Substitutions in a minibinder against Asp3

The target is accessory Sec system protein Asp3 from Agathobacter, or possibly one domain of it: MVNDKWIIRWQEYLKNSYAHGSLMKFLPDGTVEYTNKLMPPGTVIHEWFSKTNHQTNRVEPSLPLIDGESAYSITMNIDYDEMEAAGLMLRIMFYGRYDEVAGSLIVREPHAIFKPPITTYSYSIQLINGGVSKFVFRSLILREASREEYDEDQERIKKIKEHSKKSKAKRRRGEQA

The starting design is a 67-residue minibinder: QPFFANFDEEDFEVLLEIMREVIERLRKAAKGGDPRVIERLKLLEAWHERIEEAFEEFLERKRARRQ

Predicted structure:
Amino acid sequence: MVNDKWIIRWQEYLKNSYAHGSLMKFLPDGTVEYTNKLMPPGTVIHEWFSKTNHQTNRVEPSLPLIDGESAYSITMNIDYDEMEAAGLMLRIMFYGRYDEVAGSLIVREPHAIFKPPITTYSYSIQLINGGVSKFVFRSLILREASREEYDEDQERIKKIKEHSKKSKAKRRRGEQA
Amino acid sequence: QPFFANFDEEDFEVLLEIMREVIERLRKAAKGGDPRVIERLKLLEAWHERIEEAFEEFLERKRARRQ
């Protein structure tokens, strides 16, 4: 079934947020209004886990189980200030049975389709600051994606990467001045 | 300040691309003359420069390891 869908809220009680110097307002519907003008880009703002992390007080996992034989779609339901670009990204970390890194994925577009590495036992999702000072986090939406959706998206990404490699080659030769 | 523990090349590239988009938007907004926007822009430009330097150091380490 391609219609299984999980709505992932911030879940303040998970204690995996960058709170230093932050103003966070938690609304009844699970929306978080977040402001921090001094948070460096690259900072992990919040992290969700698919299994209990005993080092973090055994908080219940906030992510659904996924498997390596299925494809999934992830959507960032986040609103930004008019003056700011969509300046957040996700990093999905995949782990094997012994917590070894099995792979990772960076998501900069509001929507992405992926397949977990075949050896994946657990995963986490990191919300990373790319330079915004303010945003409204509503949810992440995770759903199963069809094989056809995955295949079409992979062709799209392949074409984008071919174009990006040409631009990077020019930038590395100093043509960006 | 190890903000970039476990960042690979793509992580740096995407972060820097996002930052450039944010900076460009702030530059347009700064034309209005709001000193708060101008101050924010300067801070973000300084962070962008520091992260570019970190990325160059990452690339240098990666090249040295392959040699």

All structures and effects on binding described here are inferred by computation, not observed in experiments.

1. Q: Binder F7, in the loop before helix 1, rests against target I128. What does F7->H do? A: Predicted binding is reduced, and the starting sequence remains the working design. H7 only grazes target R91, and hydrogen bonds disappear from binder N6 to target R91 and from binder R40 to target K37 and V132. The smaller, more polar ring probably anchors the loop less well.

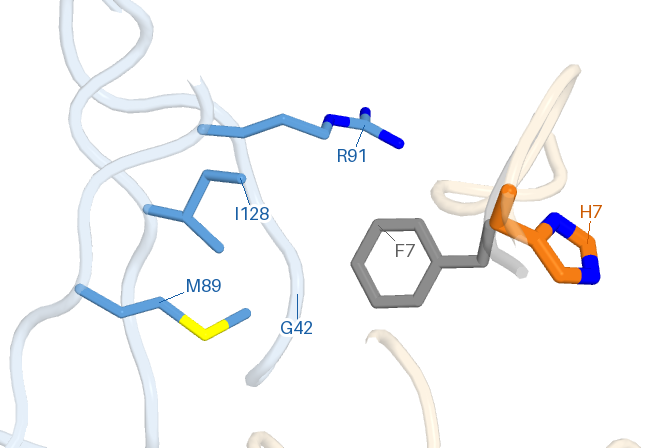
F7->H with target G42, M89, R91 and I128; close-ups show the old side chain in gray, the new one in orange and target residues in blue. Here and below, any dashes link polar atoms that lie close in one sampled model; the text goes by what most predictions agree on, which may be fewer bonds.

2. Q: Binder V37, in helix 2, makes only glancing contact with target M83. How does V37->I fare? A: Predicted binding is essentially unchanged, so V37 stays. I37 reaches M83 just as lightly, suggesting that an extra methyl group finds little to cover at this edge of the interface.

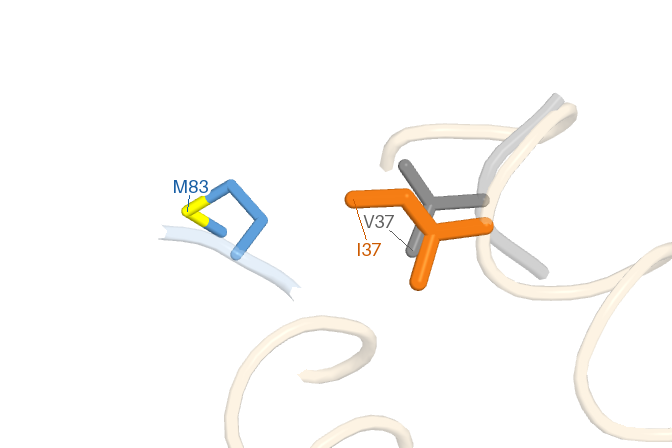
V37->I beside target M83.

3. Q: In helix 1, binder V14 lies against target I106 and R108, and binder M19 against target P41. What follows from V14->D/M19->Q? A: The pair underperforms in silico and is dropped. Both positions keep their partners, and D14 adds a salt bridge to R108. Binder R40 gains a salt bridge to target E84 but loses its hydrogen bond to target K37, while binder R25 leaves E84. Stripping water from the new polar groups may cost more than the salt bridges return, though this round cannot separate the two substitutions.

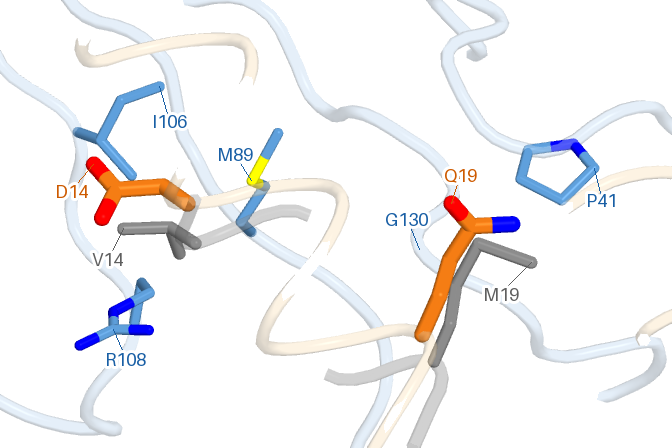
V14->D/M19->Q with target P41, M89, I106, R108 and G130.

4. Q: The backbone of binder loop residue N6 hydrogen-bonds to target R91, and binder L44 in helix 2 covers target G131. What is the effect of N6->T/L44->M? A: This variant outperforms the working design in silico and replaces it. T6 keeps the backbone bond and adds another hydrogen bond to R91, while M44 reaches target P41 as well as G131. The hydroxyl may secure the loop and the flexible methionine may extend the packing; either could account for the gain.

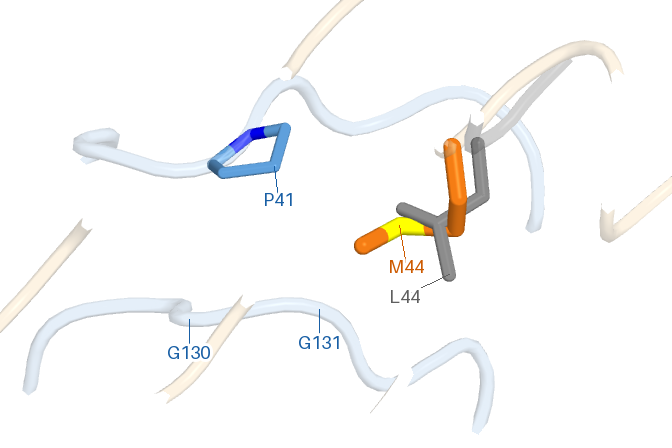
L44->M with target P41, G130 and G131.

5. Q: In helix 1, binder D11 forms a salt bridge with target R91 and touches target I106, while binder L15 meets target P41, G42 and M89. How does D11->I/L15->I compare? A: It is disfavored by the calculation and set aside. I15 keeps the same partners, and I11 leans on R91, whose salt bridge passes to binder D8. The binder's loop gains contacts with target P40 and G42, but T6 loses its hydrogen bonds to R91 and F7 its packing there. That looser hold on R91 may explain the result.

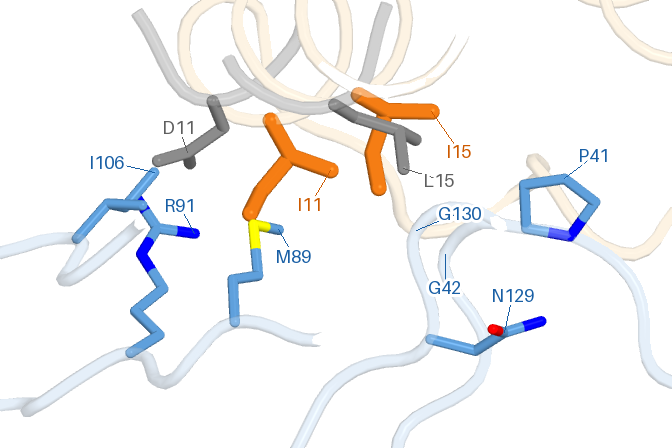
D11->I/L15->I with target residues including P41, G42, M89, R91 and I106.

6. Q: Binder E17 in helix 1 forms a salt bridge with target R108, and binder W47 in helix 2 spans target L38, M39, P40 and P41. What happens with E17->Y/W47->L? A: Predicted binding is sharply reduced, and the working design stands. The variant cannot be placed reliably on the target, so its contacts are unknown. Tyrosine lacks the charge to pair with arginine, and leucine offers much less surface than tryptophan, so either loss could be responsible.

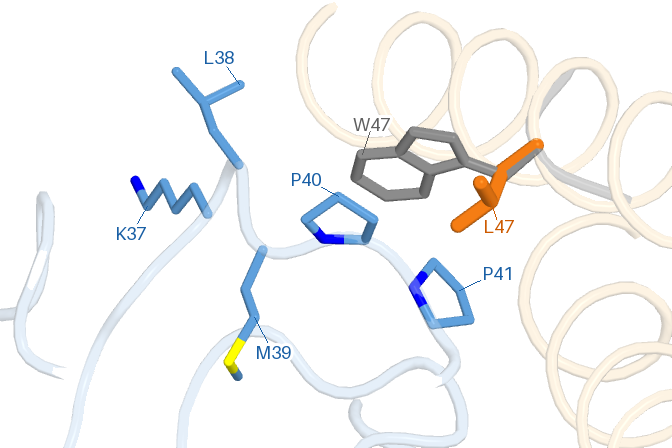
W47->L, with the variant overlaid on the earlier design's pose, beside target K37, L38, M39, P40 and P41.

7. Q: Binder D11 still pairs with target R91 and touches target I106. What does D11->T do alone? A: The variant is expected to be a stronger binder and becomes the working design. T11 gives up the salt bridge but stays against I106. Binder F3, F7 and E10 gain contacts with target P40, G42 and I106, respectively. A charge is apparently unnecessary here, and a small neutral side chain may let the loop settle while, unlike in round 5, binder T6 keeps its hydrogen bonds.

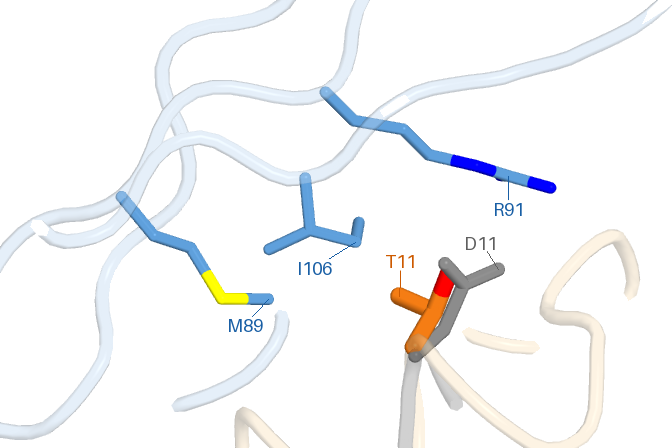
D11->T with target M89, R91 and I106.

8. Q: Binder M19 sits against target P41. How does M19->Q fare without its partner from round 3? A: The calculation disfavors it, so M19 is retained. Q19 still touches P41, but binder R25 and W47 lose their packing against target M83 and L38, respectively, and binder R40 loses a salt bridge to target E84. A polar amide is probably a poorer neighbor for the proline ring, which may also have mattered in round 3.

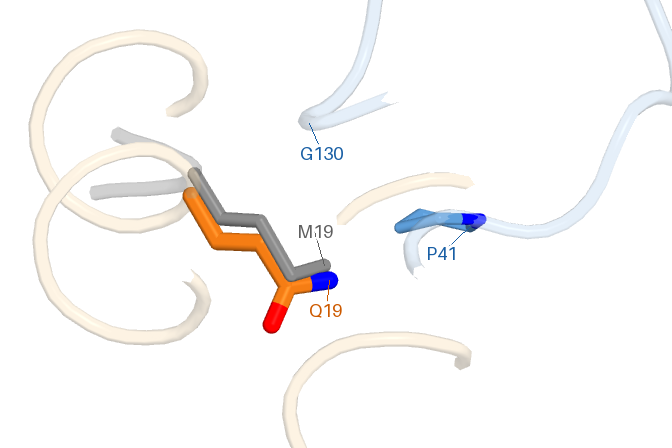
M19->Q with target P41 and G130.

9. Q: From helix 2, binder R40 hydrogen-bonds to the target backbone at K37, G131 and V132, forms a salt bridge with E84 and touches S133. What is the result of R40->H? A: The variant underperforms in silico by a wide margin and is discarded. H40 keeps only the bond to G131, and binder R25 loses its hold on target M83 and A85. Histidine, shorter and mostly neutral, seems unable to replace arginine's reach, charge and multiple hydrogen-bond donors.

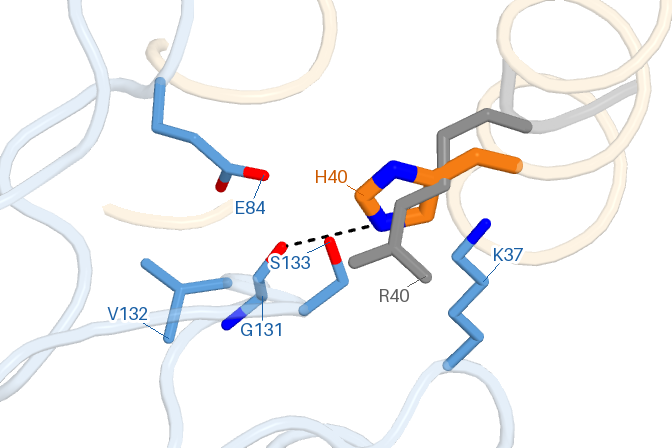
R40->H with target K37, E84, G131, V132 and S133.

10. Q: Binder V22, in helix 1, just brushes target M83 and G131. What comes of V22->N? A: A weaker binder is expected, and the substitution is not kept. N22 lies against target A85 and hydrogen-bonds to its backbone. Binder R25, however, shifts onto target E84, losing its backbone bonds to M83 and A85 and its packing against M83. The new amide may compete with R25 for the same stretch of target backbone.

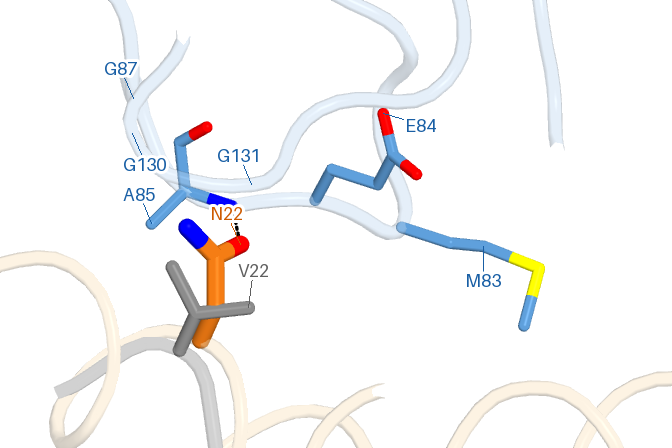
V22->N with target residues including M83, E84, A85 and G131.

11. Q: Binder loop residue F3 lies across target P40, P41, G42 and T43, while binder V22 scarcely reaches target M83 and G131. How does F3->I/V22->I perform? A: Predicted binding is improved, and both substitutions enter the working design. I3 covers only P40 and G42, whereas I22 now fits against target E84 and G131; binder A29 loses contact with M83. Fuller nonpolar packing at position 22 is a plausible reason, but neither substitution is tested alone.

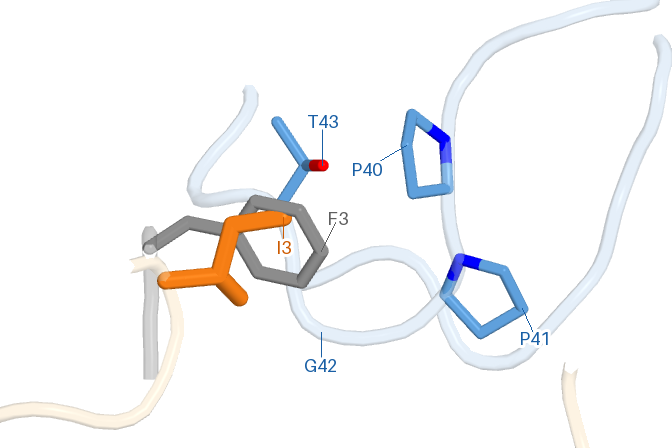
F3->I with target P40, P41, G42 and T43.

12. Q: Binder loop residue D8 skims target R91 and S104, and binder I18 in helix 1 nestles among target G87, M89, R108 and G130. What does D8->P/I18->W do? A: It is strongly disfavored by the calculation and goes no further. P8 meets R91, and W18 adds target L88 to the old partners. Some other contacts form, but binder I3 leaves target P40 and G42, and binder T6 loses its backbone bond to R91. Proline may distort the loop, or tryptophan may be too bulky for this snug site.

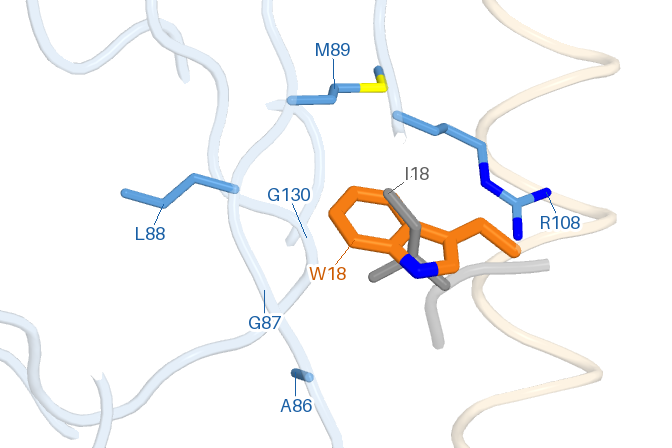
I18->W with target A86, G87, L88, M89, R108 and G130.

13. Q: Binder V14 now contacts target M89, I106 and R108. What is the effect of V14->W? A: The two designs perform about equally in silico, and V14 stays. W14 touches I106 and R108 but not M89. Binder T11 gains a hydrogen bond to target R91 and binder A29 meets target M83, while binder E17 loses its salt bridge to R108. The position appears to have room for bulk, with gains and losses roughly cancelling.

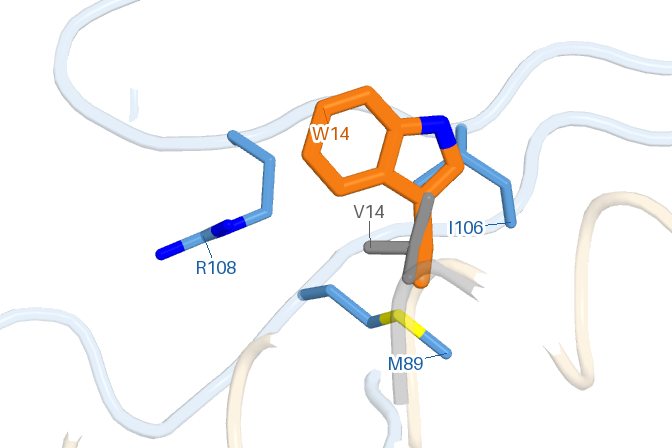
V14->W with target M89, I106 and R108.

14. Q: Binder F7 now rests on target G42, and binder M19 on target P41. What follows from F7->N/M19->F? A: The variant is expected to be a much weaker binder, so neither substitution is kept. N7 has no lasting target contact, F19 remains on P41, and the binder shifts position. Binder D8 and L15 gain contacts with target R91 and M89, respectively, but binder I3 loses its packing and T6 its backbone bond. Loss of a loop anchor would fit round 1, although the rigid ring at 19 could also contribute.

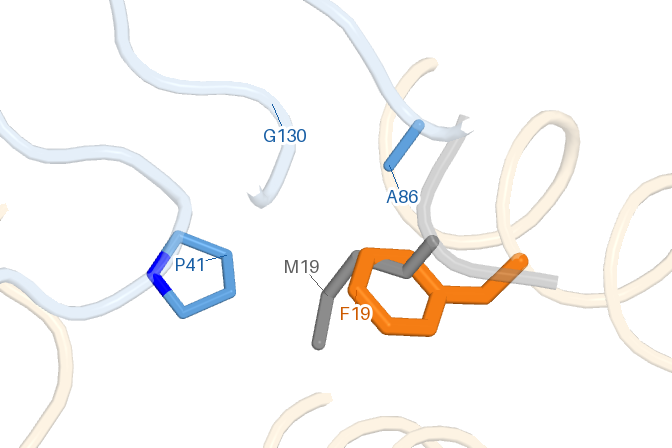
M19->F with target P41, A86 and G130.

15. Q: Binder L26 in helix 1 touches target M83, and binder M44 covers target G131. How does L26->W/M44->L compare? A: Predicted binding is about the same, and the working design is retained. Both positions keep their partners. Binder A29 gains contact with M83, while binder I22 leaves target E84 and binder R40 loses its links to target V132 and S133. The return to leucine hints that methionine is not essential at 44, though W26 could mask a loss.

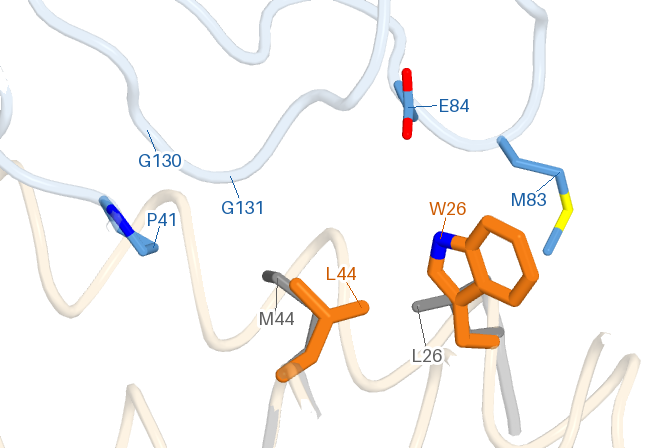
L26->W/M44->L with target P41, M83, E84, G130 and G131.

The best design overall is that of round 11, which carries F3->I/N6->T/D11->T/V22->I/L44->M. It far outperforms the starting design in silico, and its interface is modelled with confidence.

Final sequence: QPIFATFDEETFEVLLEIMREIIERLRKAAKGGDPRVIERLKLMEAWHERIEEAFEEFLERKRARRQ

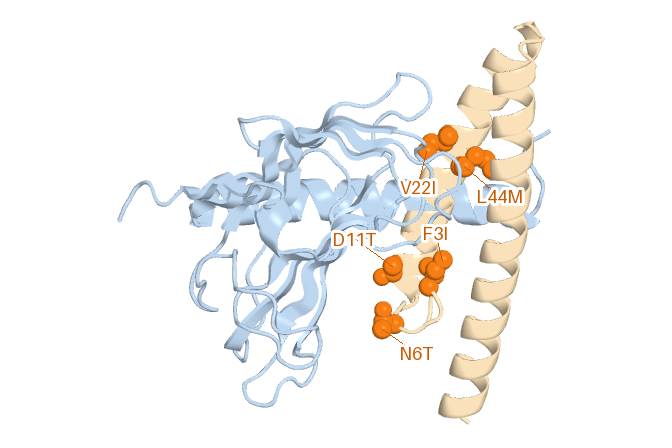
The final complex, with the target in pale blue, the binder in pale orange and side chains that differ from the start as orange spheres.

The predictions favor a binder that combines nonpolar packing with well-placed polar anchors. The clearest requirement is arginine at binder position 40, reaching target E84 and the backbone of K37, G131 and V132. Nonpolar binder residues L15, M19, W47 and I51 surround target P41, while binder V14 and I18 cover target M89 and R108, and binder I22 and M44 cover target G131. In the model, binder E17 and E21 pair with target R108, and binder R25 bonds to the target backbone at M83 and A85, though none of these is tested alone.

Near the binder's N-terminus, the calculations prefer phenylalanine to histidine at 7 and threonine to aspartate at 11. Binder I3, against target P40 and G42, and T6, bonded to target R91, are supported only as members of pairs.

The predictions argue against replacing binder R40 with histidine or putting polar side chains at 7, 19 or 22. They also suggest caution with shrinking W47, removing the charge of E17, enlarging I18 or placing proline at 8, each seen only in a strongly disfavored pair. Extra bulk at 14 or 37 brings no computed gain, and a new salt bridge or hydrogen bond is not necessarily favored when neighboring contacts are lost.